# Fitting an antibody Fv to the charged helices of a REM-1 domain

A helical surface crowded with charged side chains poses a chemical problem: its acids and bases are already well solvated, and a binder must repay the cost of displacing that water, with only a few leucines and isoleucines available to bury. The site here is such a surface, on the REM-1 domain of a protein kinase C-like protein from Cochliobolus heterostrophus. Every structure below, and every gain, loss or tie, is computed rather than measured.

Target sequence: KYDTPHLGPRIQLMLTQLEFKLSVEKQYKDGIEKMVRLYQMEGDRKSKQDAEAKRIESNQKIQLLKHSLKRYEDLHVD

Starting Fv: VH: QVQLVQSGAEVKKPGASVKVSCKGSGYTFTSHEIHWVRQAPGQRLEWIGEIDLIIRKIKYNQKFKGRVTLTVDISASTAYMELSSLRSEDTAVYYCARESYTGGLDIWGQGTLVTVSS VL: DVVMTQSPLSLPVTPGEPASISCRSSQSLYRPVDEDQFNWYLQKPGQSPQLLIYGISNRASGVPDRFSGSGSGTDFTLKISRVEAEDVGVYYCMQSLHLPYTFGQGTKVEIK

Here is the predicted structure of the unmutated complex.
Amino acid sequence: KYDTPHLGPRIQLMLTQLEFKLSVEKQYKDGIEKMVRLYQMEGDRKSKQDAEAKRIESNQKIQLLKHSLKRYEDLHVD
Amino acid sequence: QVQLVQSGAEVKKPGASVKVSCKGSGYTFTSHEIHWVRQAPGQRLEWIGEIDLIIRKIKYNQKFKGRVTLTVDISASTAYMELSSLRSEDTAVYYCARESYTGGLDIWGQGTLVTVSS
Amino acid sequence: DVVMTQSPLSLPVTPGEPASISCRSSQSLYRPVDEDQFNWYLQKPGQSPQLLIYGISNRASGVPDRFSGSGSGTDFTLKISRVEAEDVGVYYCMQSLHLPYTFGQGTKVEIK
Repeated sequence: KYDTPHLGPRIQLMLTQLEFKLSVEKQYKDGIEKMVRLYQMEGDRKSKQDAEAKRIESNQKIQLLKHSLKRYEDLHVD
Repeated sequence: QVQLVQSGAEVKKPGASVKVSCKGSGYTFTSHEIHWVRQAPGQRLEWIGEIDLIIRKIKYNQKFKGRVTLTVDISASTAYMELSSLRSEDTAVYYCARESYTGGLDIWGQGTLVTVSS
Repeated sequence: DVVMTQSPLSLPVTPGEPASISCRSSQSLYRPVDEDQFNWYLQKPGQSPQLLIYGISNRASGVPDRFSGSGSGTDFTLKISRVEAEDVGVYYCMQSLHLPYTFGQGTKVEIK
């Protein structure tokens, strides 16, 4: 706005970047979940265990991205 | 303003299908999951399913599996719920709602009354 | 399915007085990762539901601080410190951890 002329575009740029990162991370997590199912069917317990660890890490990153998105979304509206 | 606008009320006969639309505006449509929830007269809210618009992953309430199809038209920012083989107990108000980033359904459509009568 | 049981189902209140609504789940809603698990909604007469509380205790945008949520495991509570006329309607708890997601029966809050 007039009082902070650069704040709106910077907030919108950050939202766009975070939305992209969220999209990428969701697709990555989806891929991991498919690999977990494959390793389960193959009986490859070690690979399944490693993939599960990566799935948990990816989900944590998704939650952090979502919290960041909420904060910037609140700044953009309010 | 962030909003979800649903298609109008429908009257159907048993055995028919209904398709309800839900158009989102005022936000990045693909960044939020869309849920579908219904409420029969005098009854509690009942979750039908959700669709993740990025990976097109769908979760269904098993009660409706085989009768419910959730789809989306990204270019129109519109989600759809189709319920087939309608019965009188499917008479309800059907809502779409978006999932907030931090949890909960923070924006709801106005509801679509579907009446199933012989 | 996880059964969500609300108490009371009907809650007549005098404006200005506190109100408390209980919700009990048939399975633990413990959240091992930072994921959505438990929310409260208000459905005012003739309106769509609106989010009040997410993540057990977080007020949604625009929700007055007279509303508070608490609980863990299987027992959850929504409190209104001073009920106002605009607070009338049906309150629903919802669990969003175990598929299918499920709602409580509703608690109708009305002015007596």

Numbering runs sequentially along each chain and follows no antibody scheme. Each round modifies the working design, the best variant so far.

## CDR-H2 and CDR-L1

Round 1 combines heavy-chain I54L with light-chain V33G, for a slight predicted gain. Ile54 lies against target Ser23 and Lys26, whereas Leu54 meets target Leu22 and Ser23. Light-chain position 33 only grazes target Asn59 with either residue. The pose also shifts, so neither change can claim the credit alone. Both carry forward.

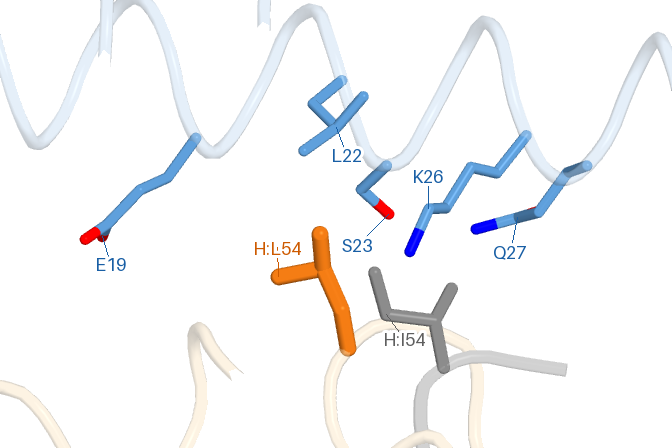
Heavy-chain I54L beside target Leu22, Ser23 and Lys26, with the old side chain gray, the new one orange and target residues blue. Here and below, any dashes link polar atoms that lie close in one sampled model; the description keeps to bonds found in a majority of the models.

In round 2, light-chain P32W and D34E are predicted to stabilize the complex. Trp32 keeps the backbone hydrogen bond to target Arg55 and adds packing against target Ile56. Glu34 retains the aspartate's salt bridge to target Arg55 and also reaches target Lys29 and Asn59, though it approaches the like charge of target Glu33. Nearby, light-chain Arg31 now pairs with that target glutamate. Added nonpolar contact and a longer acidic side chain may both help, and both changes enter the working design.

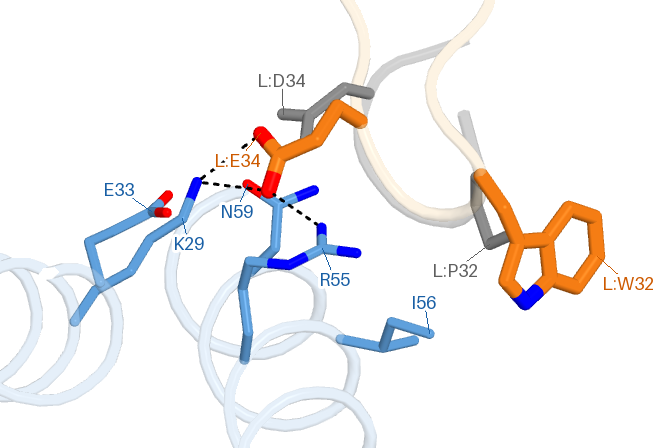
Light-chain P32W and D34E with target Lys29, Glu33, Arg55, Ile56 and Asn59.

Round 3 makes heavy-chain D52Q alone, a predicted loss. Asp52 forms a salt bridge with target Lys26, while Gln52 finds no lasting partner. The likely cause is that a neutral amide cannot replace a carboxylate opposite this lysine. Asp52 stays.

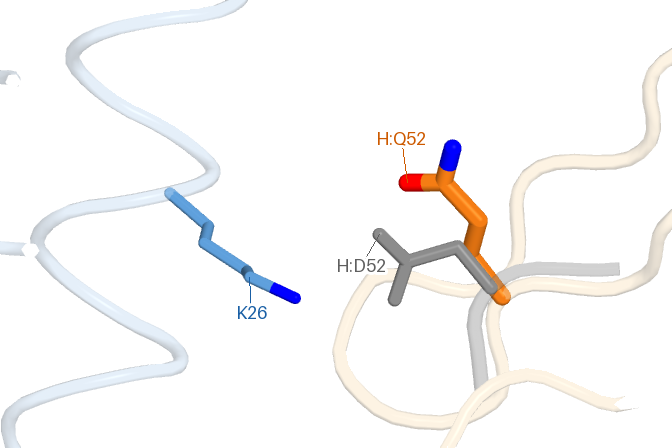
Heavy-chain D52Q and target Lys26.

## CDR-H3 and the charged residues of CDR-L1

Heavy-chain Y101R and light-chain E35N, in round 4, leave predicted stability about level. Like the tyrosine, Arg101 lies along target Lys66, Leu69 and Lys70. It also forms a salt bridge with target Glu73, but heavy-chain His32 and Arg98 lose that same partner, which suggests an exchange with little net benefit. Asn35 preserves the contacts with target Gln63 and adds a hydrogen bond to target Asn59. Neither change is kept.

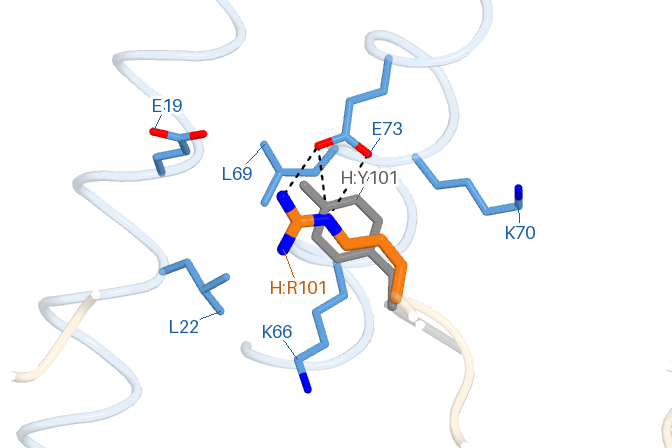
Heavy-chain Y101R among target Lys66, Leu69, Lys70 and Glu73.

Round 5 introduces light-chain R31E and E34N, which are predicted to destabilize the complex. Position 31 trades its salt bridge with target Glu33 for a hydrogen bond to target Asn59, and Asn34 gives up the bridges to target Lys29 and Arg55. New contacts elsewhere in the loop apparently fail to repay the lost ion pairs, and the working design stands.

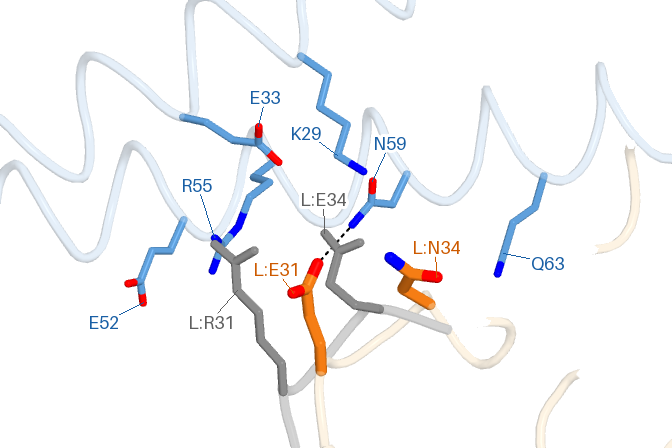
Light-chain R31E and E34N near target Lys29, Glu33, Arg55 and Asn59.

Round 6 pairs heavy-chain T30I with light-chain R31L, and the prediction is essentially unchanged. Ile30 replaces a hydrogen bond to target Glu19 with packing. Leu31 loses the bridge to target Glu33 but also removes a positive charge from beside target Arg55, so those effects may offset each other. The pair is set aside.

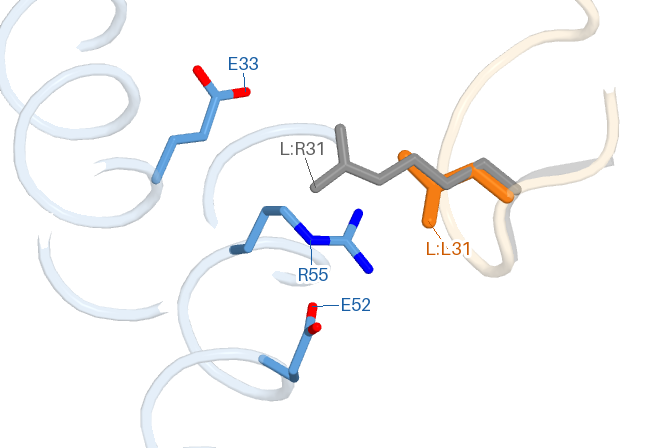
Light-chain R31L with target Glu33, Glu52 and Arg55.

In round 7, heavy-chain Y101W with light-chain E34N gives a large predicted loss. Trp101 still contacts target Lys66 and Leu69 and hydrogen-bonds to target Glu73, but the pose moves and heavy-chain His32 and Arg98 let go of that glutamate. Asn34 again lacks the salt bridges of Glu34. The bulkier ring and the missing charge could each contribute, and neither carries forward.

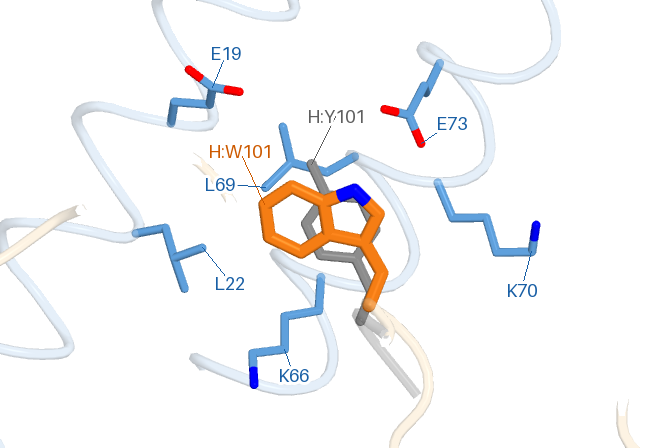
Heavy-chain Y101W beside target Leu22, Lys66, Leu69 and Glu73.

## Around target Lys26 and Lys29

Round 8 tries heavy-chain L54N and light-chain E34Y, a combination predicted to destabilize the complex. Leu54 rests against target Glu19, Leu22 and Ser23, whereas Asn54 offers a hydrogen bond to target Lys26. Tyr34 stays against target Asn59 but cannot form salt bridges, and light-chain Arg31 loses its hold on target Glu33 and Arg55. Lost packing and lost charge pairing are both plausible causes. Leu54 and Glu34 remain.

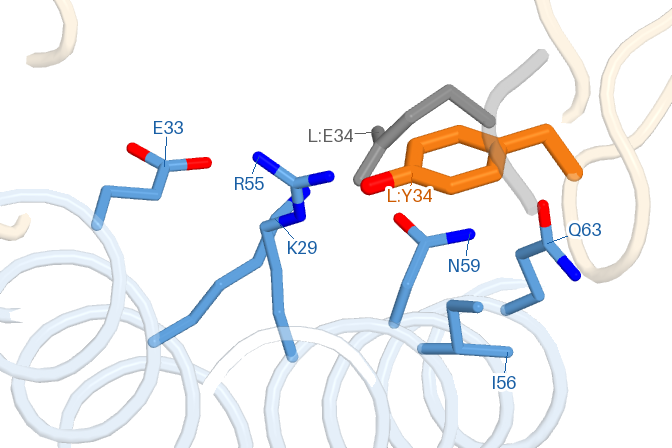
Light-chain E34Y with target Lys29, Glu33, Arg55 and Asn59.

Heavy-chain D52W and I55S follow in round 9, with a large predicted loss. In the working design, Asp52 pairs with target Lys26 while Ile55 leans on target Lys26 and Gln27. The variant cannot be placed reliably on the target, so its contacts offer no explanation, although losing the acid would fit round 3. Both changes are dropped.

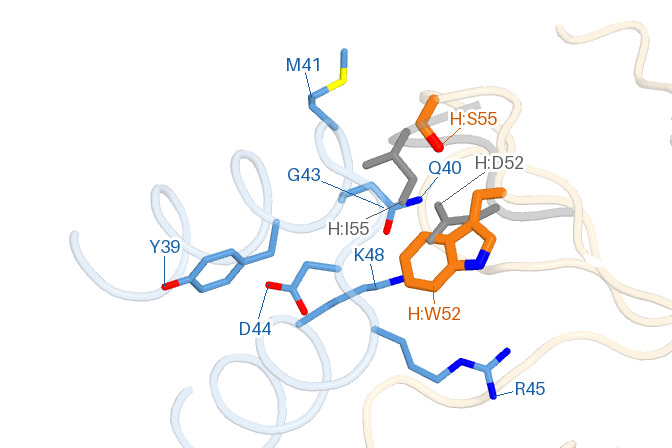
Heavy-chain D52W and I55S, with the old binder laid onto the new pose, near target Tyr39, Gln40, Met41 and Asp44.

## Target Glu19 and Glu73, and the patch around Arg55

Round 10 makes the single change heavy-chain S31R, which is predicted to stabilize the complex slightly. Ser31 touches target Glu19 and hydrogen-bonds to it through the backbone. Arg31 keeps the packing and forms salt bridges with both target Glu19 and Glu73, as suits a long cation between two acids. Heavy-chain His32 and Arg98 lose their bonds to target Glu73, which may explain why the benefit is small. The change joins the working design.

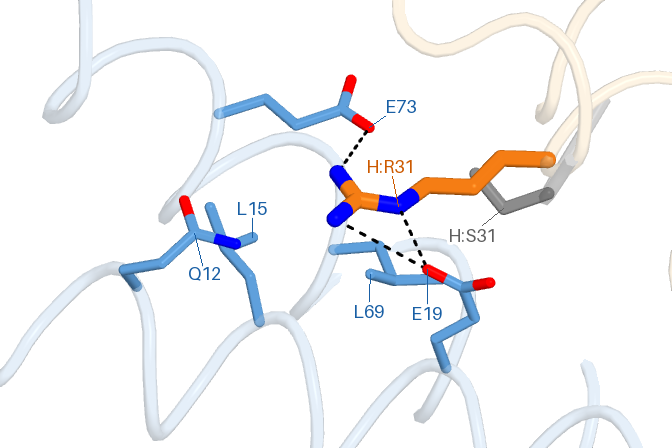
Heavy-chain S31R with target Leu15, Glu19 and Glu73.

Round 11, heavy-chain R31N with Y101E, brings a large predicted loss. Asn31 holds target Glu19 by a hydrogen bond and packing, without the arginine's salt bridges. Glu101 keeps contact with target Lys70, loses Lys66 and Leu69, and puts a negative charge beside target Glu73. Both changes make the binder more negative opposite an acidic patch, which probably compounds the lost packing. Neither is retained.

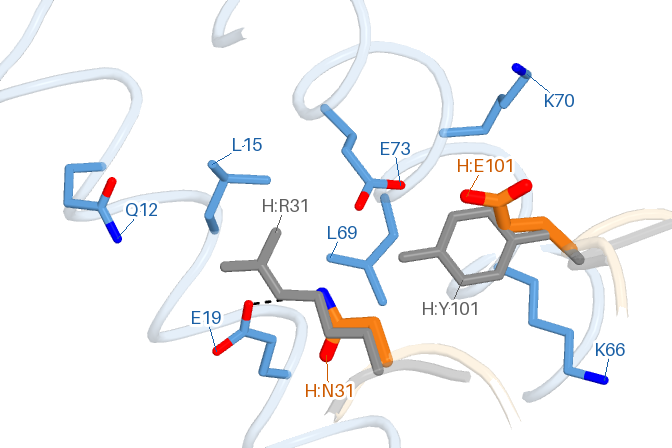
Heavy-chain R31N and Y101E among target Glu19, Lys66, Leu69, Lys70 and Glu73.

Light-chain R31Y and W32M, in round 12, are predicted to be roughly neutral. Tyr31 exchanges salt bridges with target Glu33 and Glu52 for hydrogen bonds and packing with target Glu52 and Arg55. Met32 reproduces the tryptophan's backbone bond to target Arg55 and its contact with target Ile56, suggesting that a ring is not essential there. The working design stays as it is.

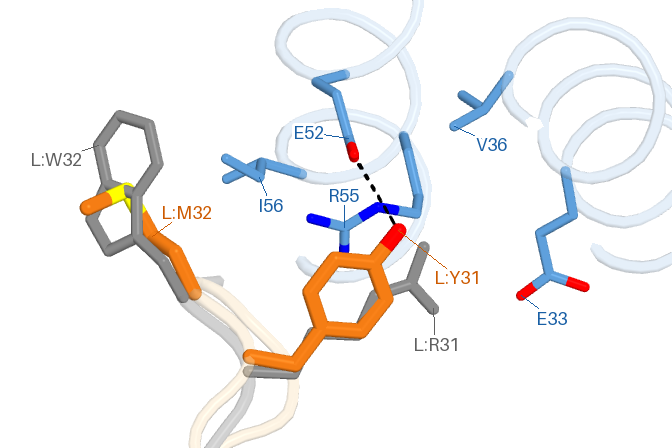
Light-chain R31Y and W32M beside target Glu33, Glu52, Arg55 and Ile56.

In round 13, heavy-chain D52F and Y101V are predicted to destabilize the complex severely. They remove the acid that pairs with target Lys26 and the ring that spans target Lys66, Leu69, Lys70 and Glu73. No trustworthy pose emerges, so the new contacts are unknown and the blame cannot be divided. The variant is discarded.

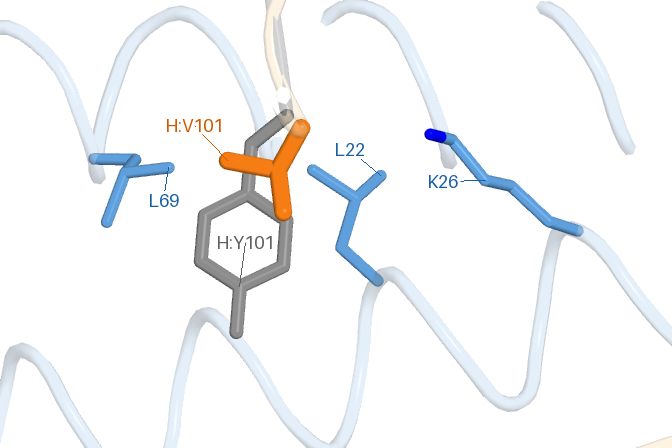
Heavy-chain Y101V, with the old binder laid onto the new pose, near target Leu22, Lys26 and Leu69.

Round 14 combines heavy-chain R31S with light-chain R31Y, for a predicted loss. The serine still touches target Glu19 but gives up the bridges to it and to target Glu73. The tyrosine engages target Arg55 and loses the bridges to target Glu33 and Glu52. Rounds 10 and 12 point toward the heavy-chain change as a contributor, though here the tyrosine also lacks its earlier contact with target Glu52. Both arginines stay.

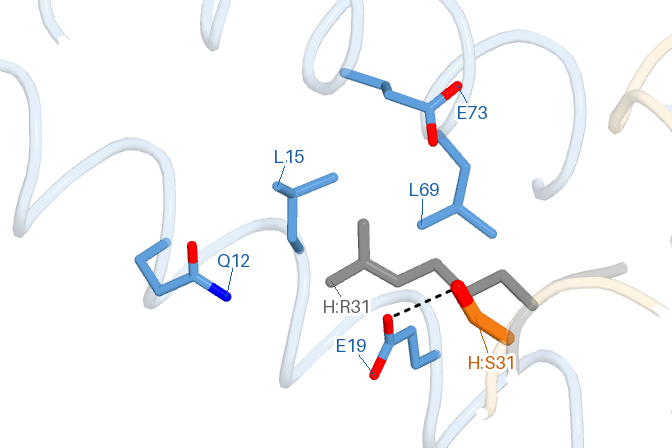
Heavy-chain R31S with target Leu15, Glu19 and Glu73.

## The whole interface

The best design overall is that of round 10, carrying heavy-chain S31R and I54L with light-chain P32W, V33G and D34E. It shows a large predicted gain over the start, and its interface is modelled with confidence.

Final Fv: VH: QVQLVQSGAEVKKPGASVKVSCKGSGYTFTRHEIHWVRQAPGQRLEWIGEIDLLIRKIKYNQKFKGRVTLTVDISASTAYMELSSLRSEDTAVYYCARESYTGGLDIWGQGTLVTVSS VL: DVVMTQSPLSLPVTPGEPASISCRSSQSLYRWGEEDQFNWYLQKPGQSPQLLIYGISNRASGVPDRFSGSGSGTDFTLKISRVEAEDVGVYYCMQSLHLPYTFGQGTKVEIK

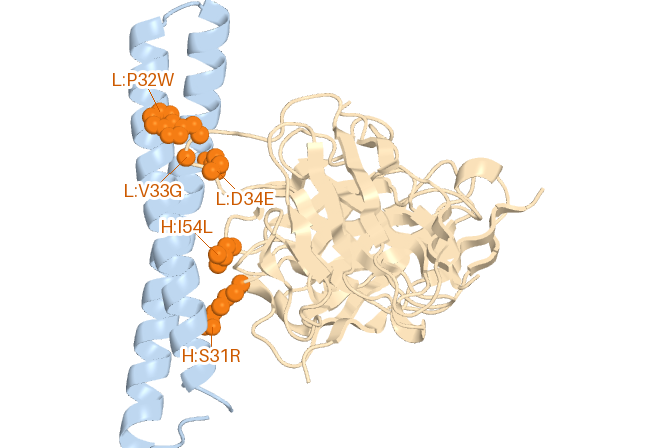
The whole final complex, with the target pale blue, the binder pale orange and side chains that differ from the start as orange spheres.

The predictions favor charges matched patch by patch, with packing between them. On the heavy chain, that means an acid at 52, joining heavy-chain Glu33 opposite target Lys26, and, more modestly, arginine at 31 between target Glu19 and Glu73. Only these preferences at 52 and 31 rest on isolated changes. Paired changes suggest aliphatic side chains at heavy-chain 54 and 55, and tyrosine at 101 across target Lys66, Leu69 and Lys70, where arginine also appears tolerated.

On the light chain, the predictions favor glutamate at 34, reaching target Lys29 and Arg55, and a sizeable nonpolar residue at 32 against target Ile56. Positions 31 and 35 seem more permissive. The changes to avoid, as modelled, are removing the acid at heavy-chain 52 or light-chain 34 and placing tryptophan, valine or glutamate at heavy-chain 101, each of which appears only in variants with a predicted loss.